Mutations in a minibinder against a DUF222 domain-containing protein

The target was a DUF222 domain-containing protein from Actinomycetota, possibly a single domain of it. Its site spanned acidic, polar and aromatic residues on several strands, along with a loop rich in proline and valine.

Target sequence: MTLAADRELGTREFAMEDISTGVHASGFGQVGDGRSFSFHIERQQLVIEVYRPRLSGPVPVEDDVVAMATRKLTDIDLSDERSLSATVRDAVADAQRVSRATR

Starting minibinder, 83 residues: PLFFRKLTLRESMRIFTKVWEILKELGYEGEDPEIEYLLSRLFIKIYEEGDEEAERAAKAIVRSLGLDADEFLRRLEEFAAAQ

Co-folded model of the target and the binder:
């Protein structure tokens, strides 16, 4: 396992690069440590995916996902950008690592 | 219709998140994100390279979900052109 190779760029701050509010809320941004993330609505949950620092292609694929989080929508005002952004920031910080086989 | 130019990371990610939205609008109820990942990559090939095999594959996938493949591509192409 070569986890050390994933630690490579300078530290940046968390940044929301795109955010769309509403019933189909979605967006993406930067975690602040070289990883990126995206979020979208699935059924009744906000789903957050965190990606490795270098995507394997022009958009994420399953093998790029290194952590995930979900949030129930009952506590989120999806029409309020600040509320959505705060929820996403907290979810990114709490995202649970996913396991995968080395190839 | 589509430009043959390289998309930036931001443009590609906007397309990626838009694919999720359009599929839901068309009635997709699945939980496995593999569909969205694959359709996004196929569309990038269509947009950047004019890849006709990617277009046929994307249509076949959307049709296999019971959804309107021509409408899916039309909406996504319209979104990409507005970038």
């Amino acid at each position: 396992m070569t986890l050390a190779a994933d630690r490579e760029l300078g530290t940046r701050e968390f940044a929301m690069e795109d955010i769309s509010t509403g019933v189909h809320a979605s967006g993406f941004g930067q975690v602040g440590d070289g990883r990126s993330f995206s979020f979208h609505i699935e059924r009744q949950q906000l789903v957050i995916e965190v990606y490795r620092p270098r995507l394997s292609g022009p958009v994420p694929v399953e093998d790029d996902v290194v952590a995930m989080a979900t949030r129930k929508l009952t506590d989120i005002d999806l029409s309020d950008e600040r509320s959505l952004s705060a929820t996403v920031r907290d979810a990114v910080a709490d995202a649970q690592r996913v396991s995968r086989a080395t190839r | 219709p589509l430009f043959f130019r390289k998309l930036t990371l931001r443009e590609s990610m906007r397309i990626f998140t838009k694919v999720w939205e359009i599929l839901k609008e068309l009635g997709y109820e699945g939980e496995d994100p593999e569909i969205e990942y694959l359709l996004s990559r196929l569309f990038i090939k269509i947009y950047e390279e004019g890849d006709e095999e990617a277009e046929r594959a994307a249509k076949a996938i959307v049709r296999s979900l019971g959804l309107d493949a021509d409408e899916f591509l039309r909406r996504l192409e319209e979104f990409a052109a507005a970038q």

Nothing was measured experimentally; all structures and effects on binding were computational predictions.

In the binder's first helix, Arg10, Arg14 and Lys24 formed salt bridges with target Glu17, Asp18 and Glu42, respectively. Binder Met13, Phe16 and Thr17 together covered target Gly27, Phe28, Val59 and Pro60, and Trp20 rested on target His40. From the second helix, Tyr37 hydrogen-bonded to target Glu49. All mutations were in the binder, and each design was compared with its parent, the best design up to that point.

The first design had glutamate in place of Lys24, aspartate in place of Glu31 and arginine in place of Tyr37, and was computed to be unfavorable. Arg37 paired with target Glu49, but position 24 and loop position 31 lost their salt bridges to target Glu42 and Arg43. The new ion pair apparently did not repay these losses.

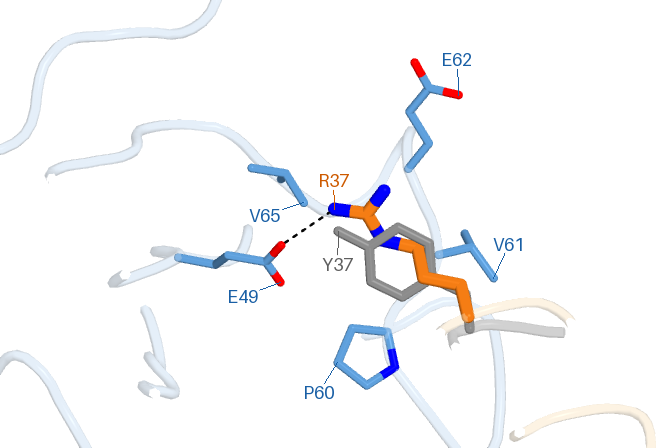
Arginine (orange) in place of Tyr37 (gray), with target residues including Glu49, Val61 and Glu62 in blue. The close-ups each come from a single predicted structure, whose polar contacts are dashed; the text counts only contacts that most of the models share.

Glycine in place of Lys24 with leucine in place of Tyr37 was computed to be strongly unfavorable. Leu37 lay against target Pro60, Val61 and Glu62 but had no hydroxyl to offer target Glu49, while glycine gave up the salt bridge to target Glu42. Either loss could have contributed.

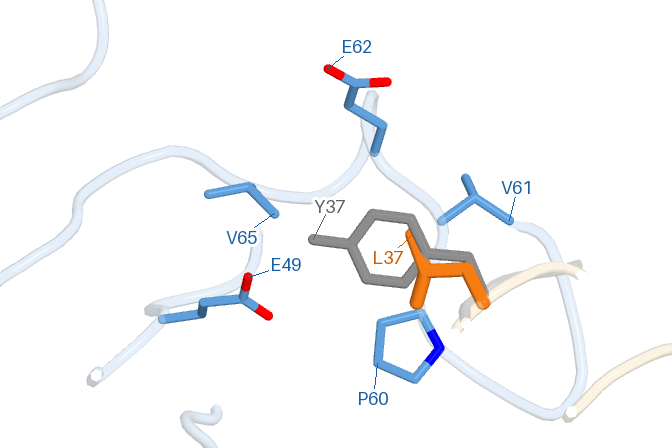
Leucine in place of Tyr37, beside target Glu49, Pro60, Val61 and Glu62.

Tyrosine in place of Phe16, aspartate in place of Thr17 and serine in place of Glu21 were together computed to be highly unfavorable. The binder could not be placed reliably, so no new contacts could be read. One possible cost was putting a charge where threonine had covered target Gly27 and Phe28.

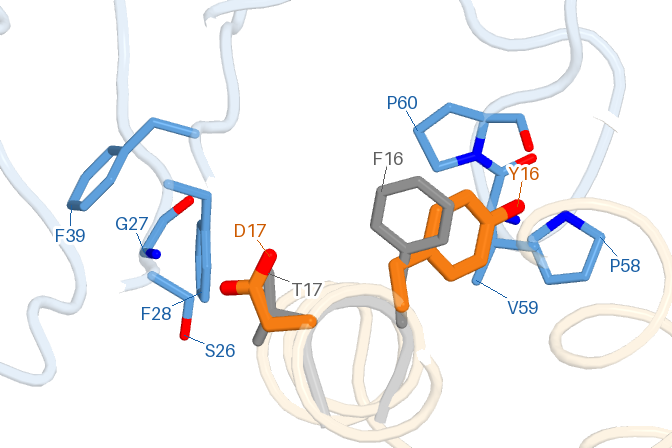
Aspartate in place of Thr17 and tyrosine in place of Phe16, overlaid on the parent's pose near target Gly27, Phe28, Val59 and Pro60.

With tyrosine in place of both Leu9 and Ser12, the computed effect was strongly unfavorable. Both original first-helix residues had only grazed the target loop around Pro58, and the variant had no dependable binding geometry. Two large rings may have been too bulky there.

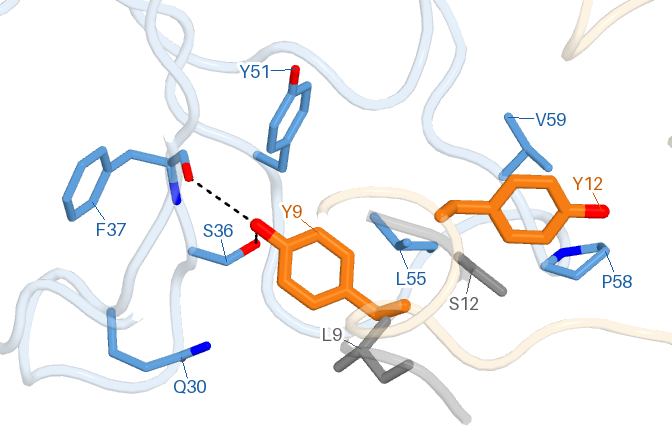
Tyrosine in place of Leu9 and Ser12, near target Leu55, Pro58 and Val59.

Glutamine in place of each of Leu9, Glu21 and Glu31 was computed to be favorable. Gln9 hydrogen-bonded to the backbone of target Pro58, which a leucine side chain cannot do. Gln21 only brushed target Ser20, His24 and Ser26, and Gln31 lay against target Glu42 and Arg43 without the former salt bridge. The new bond and a smaller negative charge facing an acidic site may both have helped. This design became the parent.

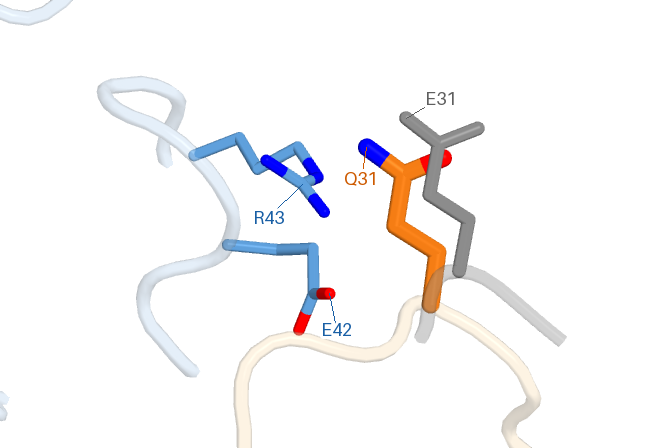
Glutamine in place of Glu31, with target Glu42 and Arg43.

A design with methionine in place of Gln9, glutamine in place of Glu34 and arginine in place of Tyr37 was computed to be unfavorable. Gln34, in the second helix, turned a like-charge approach to target Glu62 into a hydrogen bond, and Arg37 engaged target Glu49 and the Pro60 backbone. Losing the tyrosine ring and the bond to target Pro58 may have outweighed these gains.

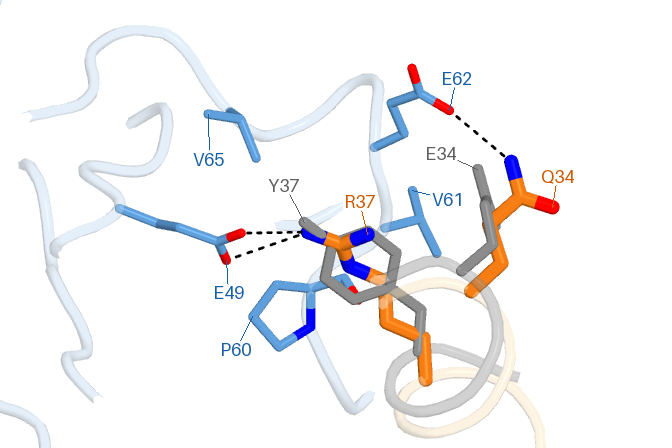
Arginine in place of Tyr37 and glutamine in place of Glu34, with target Glu49, Pro60 and Glu62.

Combining phenylalanine in place of Gln9, aspartate in place of Glu29 and lysine in place of Tyr37 was computed to be unfavorable. Lys37 formed salt bridges with target Glu49 and Glu62, and loop position 29 stayed peripheral. However, the bond to target Pro58 disappeared, as did the packing of binder Gln31, plausibly offsetting the added ion pairs.

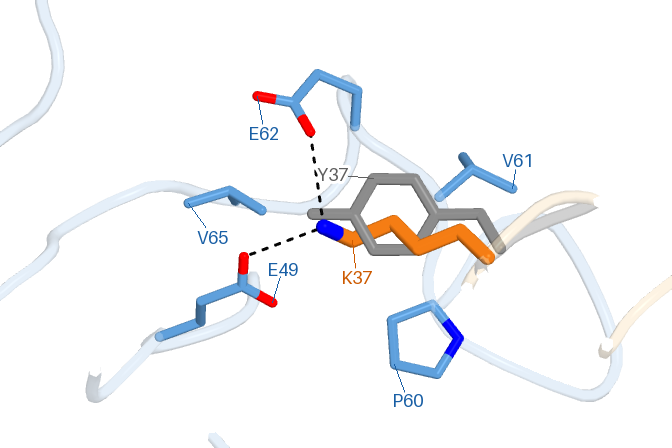
Lysine in place of Tyr37, near target Glu49, Pro60, Val61 and Glu62.

Glutamate in place of Gln31, a reversion, together with arginine in place of Pro33 was computed to be favorable. Glu31 recovered its salt bridge with target Arg43, despite sitting near target Glu42. Early in the second helix, where proline had scarcely reached target Glu49, the long, positive arginine paired with that residue and lay against target His40. Both changes plausibly improved charge matching, and both were carried forward.

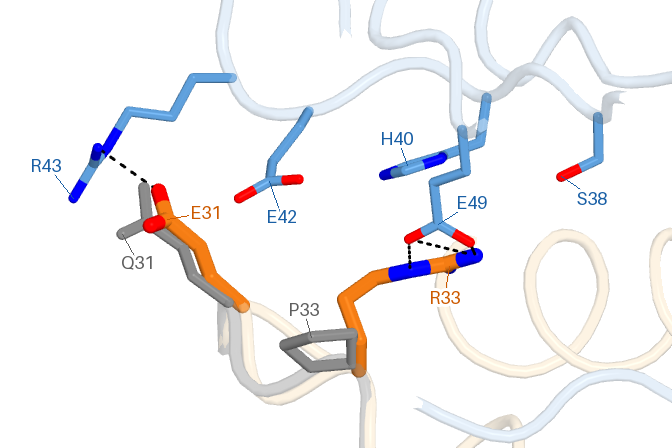
Glutamate in place of Gln31 and arginine in place of Pro33, with target His40, Glu42, Arg43 and Glu49.

The next design put leucine in place of Trp20, tryptophan in place of Gln21 and threonine in place of Arg33, and was computed to be markedly unfavorable. Leu20 still met target His40, but Trp21 lost the hydrogen bonds that glutamine made in this parent to target Ser20 and the His24 backbone. Thr33 could not keep the salt bridge to target Glu49. The missing polar contacts were a likely cost.

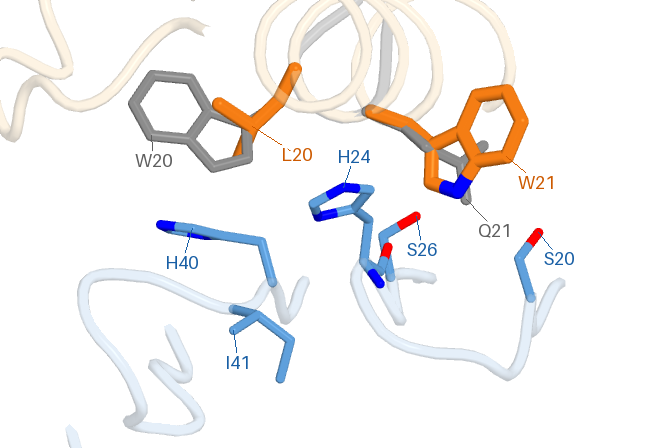
Tryptophan in place of Gln21 and leucine in place of Trp20, near target Ser20, His24 and His40.

For glutamine in place of Arg10, glutamate in place of Lys24 and tyrosine in place of Arg41, the computed effect was unfavorable. Tyr41 reached target Pro58 from the second helix, but Gln10 lost the salt bridge to target Glu17, and Glu24 brought an acid near target Glu42. Removing three positive side chains probably suited this acidic surface poorly.

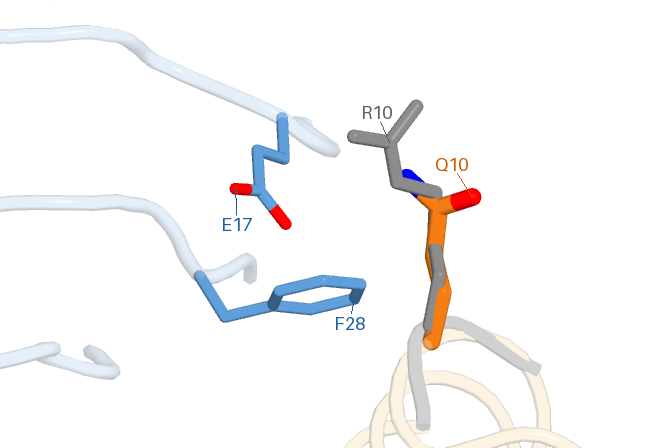
Glutamine in place of Arg10, with target Glu17 and Phe28.

Valine in place of Glu36 with arginine in place of Tyr37 was computed to be strongly unfavorable. Position 36, in the second helix, had no persistent target contact before or after. Arg37 bonded to the backbone of target Pro60 but lost tyrosine's hydrogen bond to target Glu49 and its packing against Glu62, making it the likelier cause.

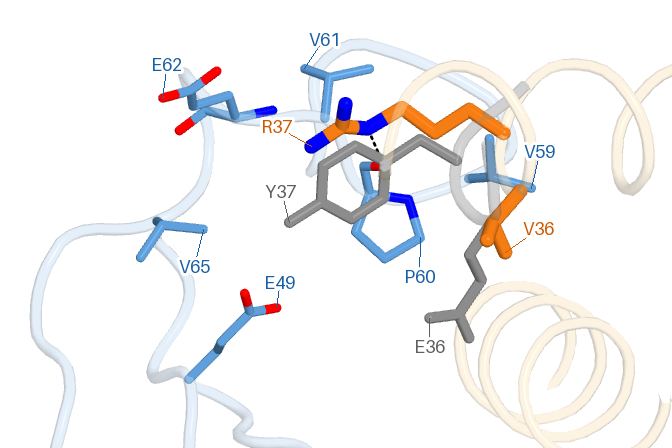
Arginine in place of Tyr37 and valine in place of Glu36, with target Glu49, Pro60, Val61 and Glu62.

Threonine in place of Gln21, histidine in place of Glu34 and glutamate in place of Arg41 were computed to be roughly neutral together. Thr21 kept the bond to the target His24 backbone and exchanged target Ser20 for Ser26. His34 hydrogen-bonded to target Glu62, while Glu41 remained marginal. Relieving the like-charge contact at position 34 brought no net gain in this combination, and the parent was retained.

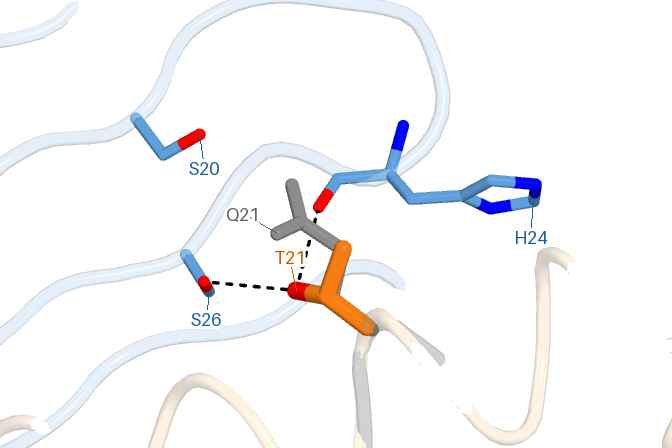
Threonine in place of Gln21, with target Ser20, His24 and Ser26.

A design carrying glutamine in place of Glu25, lysine in place of Glu31 and phenylalanine in place of Tyr37 was computed to be highly unfavorable. Phe37 preserved ring packing but could not hydrogen-bond to target Glu49, and Lys31 faced target Arg43 with a like charge. First-helix position 25 changed little, though binder Arg10 lost its salt bridge. The penalty may have been shared among these losses.

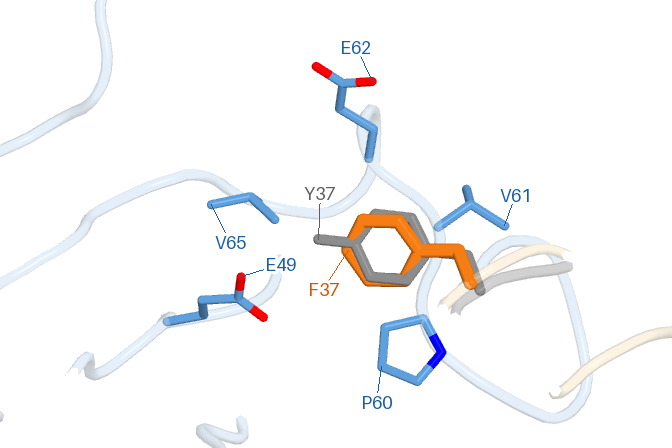
Phenylalanine in place of Tyr37, beside target Glu49, Pro60, Val61 and Glu62.

Isoleucine in place of Phe16 and histidine in place of Tyr37 were computed to be strongly unfavorable as a pair. No trustworthy arrangement of the complex emerged. The original rings had together covered the target from Val59 to Glu62, and smaller side chains may have fitted that stretch poorly.

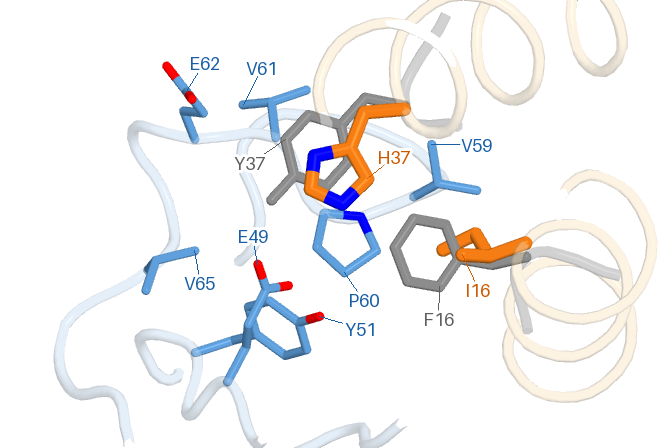
Histidine in place of Tyr37 and isoleucine in place of Phe16, with target Glu49, Val59, Pro60 and Glu62.

With leucine in place of Gln9 and arginine in place of Tyr37, the design was computed to be markedly unfavorable. Its placement was too uncertain for contacts to explain the result, although leucine could not have kept glutamine's side-chain bond to target Pro58.

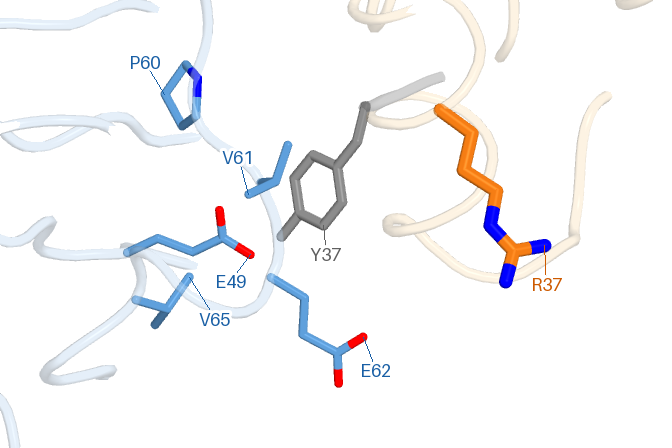
Arginine in place of Tyr37, shown with target Glu49, Pro60 and Val61.

Glycine in place of Lys24 with valine in place of Glu36 was computed to be favorable. In this parent, Lys24 had merely leaned on target His24, without its original salt bridge; Gly24 hydrogen-bonded to that histidine through its backbone. Val36 made no lasting target contact. Elsewhere, binder Arg33 gained a salt bridge to target Glu42, Tyr37 reached target Pro60, and Glu31 no longer crowded target Glu42. A closer fit or less negative charge may have helped, and this design became the parent. Each mutation had earlier fared badly alongside a replacement of Tyr37, suggesting that those replacements carried the cost, although the backgrounds differed.

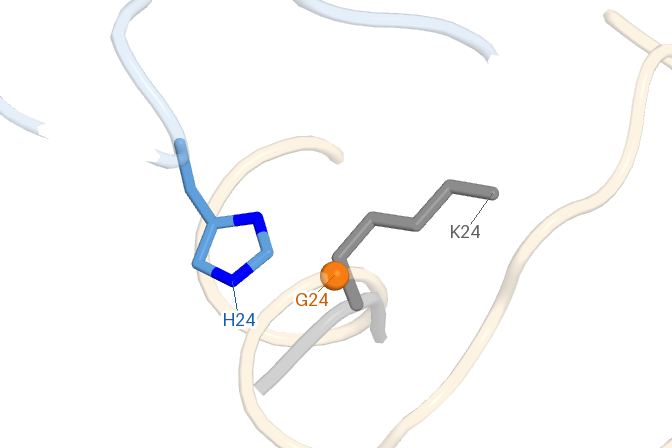
Glycine in place of Lys24, beside target His24.

Isoleucine in place of Trp20 with arginine in place of Tyr37 was computed to be strongly unfavorable. Ile20 still touched target His40, but presumably covered it less well than a broad indole ring. Arg37 paired with target Glu49 while losing tyrosine's contacts with target Glu62, and binder Glu31 again approached target Glu42.

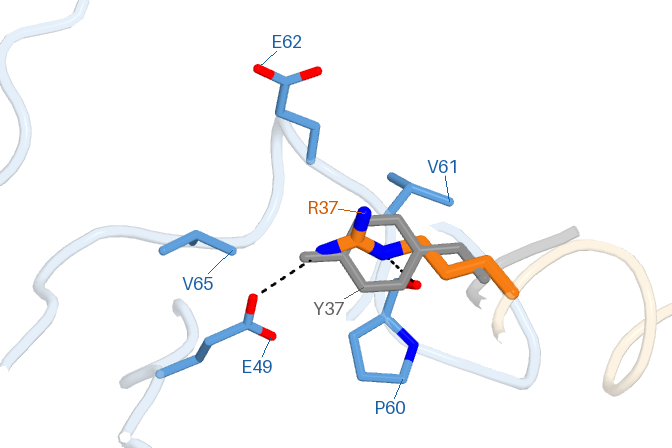
Arginine in place of Tyr37, near target Glu49, Pro60 and Glu62.

The combination of tryptophan in place of Phe16, tyrosine in place of Trp20 and glutamine in place of Glu25 was computed to be highly unfavorable. All three positions kept their target partners. Elsewhere, binder Arg14 lost packing against target Asp18, Arg33 its salt bridge to target Glu42, and Tyr37 its hydrogen bond to target Glu49. Differently sized rings may have shifted how the helices sat.

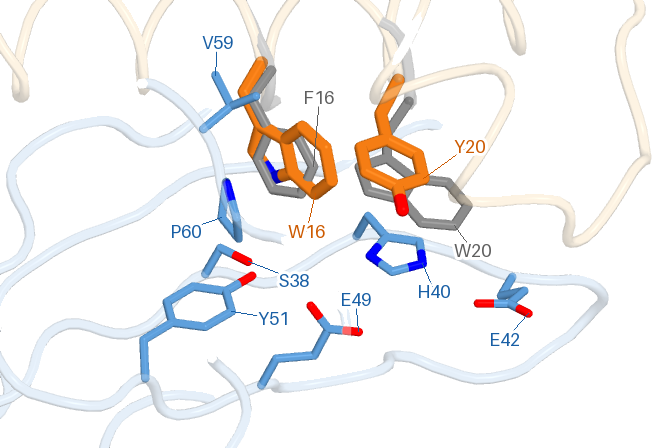
Tryptophan in place of Phe16 and tyrosine in place of Trp20, with target His40, Val59 and Pro60.

Aspartate in place of Glu31 with arginine in place of Tyr37 was computed to make little difference, and the parent was kept. Asp31 held the salt bridge to target Arg43. Arg37 bonded to the target Pro60 backbone and paired with target Glu49, which binder Arg33 released, so one ion pair seemingly replaced another. Arginine was therefore tolerable here, hinting that the loss of Trp20 had mattered in the design with Ile20.

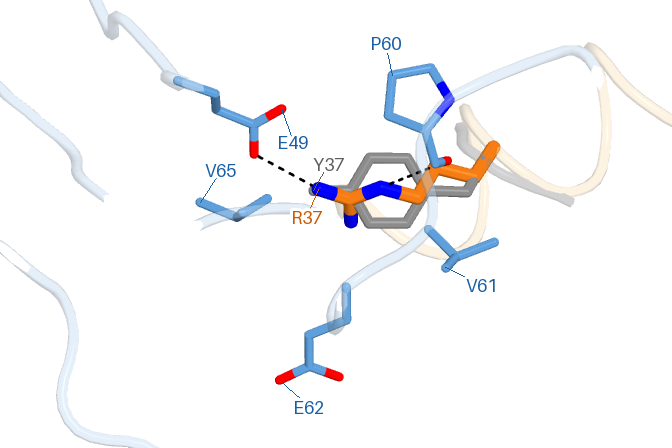
Arginine in place of Tyr37, alongside target Glu49, Pro60, Val61 and Glu62.

The best design overall had glutamine in place of Leu9 and Glu21, glycine in place of Lys24, arginine in place of Pro33 and valine in place of Glu36. It was computed to be far more favorable than the start, and its interface was predicted with confidence.

Final sequence: PLFFRKLTQRESMRIFTKVWQILGELGYEGEDREIVYLLSRLFIKIYEEGDEEAERAAKAIVRSLGLDADEFLRRLEEFAAAQ

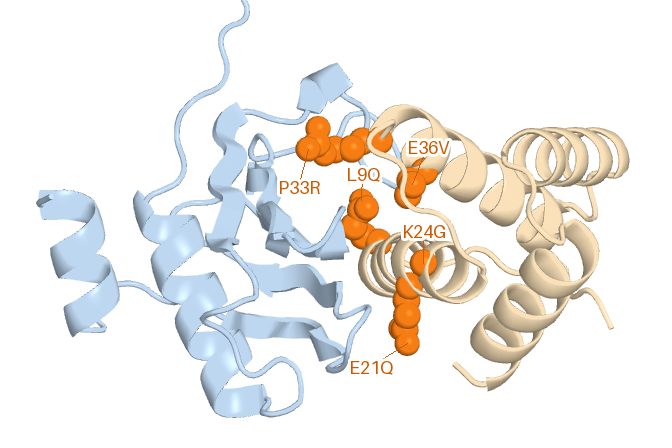
The final complex, with the target pale blue, the binder pale orange and side chains that differ from the start as orange spheres.

The predictions favored a nonpolar center of binder Met13, Phe16 and Trp20 over target Phe28, Val59, Pro60 and His40, with Thr17, Ser40 and Ile44 of the binder packing alongside. Around it they favored matched charges: Arg10 and Arg14 for target Glu17 and Asp18, Arg33 for target Glu42 and Glu49, and an acid at position 31 for target Arg43. Neutral hydrogen-bonding side chains suited binder positions 9 and 21, and Gly24 with Val36 was favored as a pair. At position 37, tyrosine supplied both packing and hydrogen bonds, and no design that replaced it improved on its parent.

Because mutations were always combined, these individual roles remained inferences. The predictions argued against designs that resized the rings at binder positions 16 and 20, put bulky aromatics at 9 and 12, removed the arginines at 10 or 33, or placed an acid at 24 or a positive charge at 31. They also gave no advantage to trading the ring and hydroxyl of Tyr37 for another salt bridge.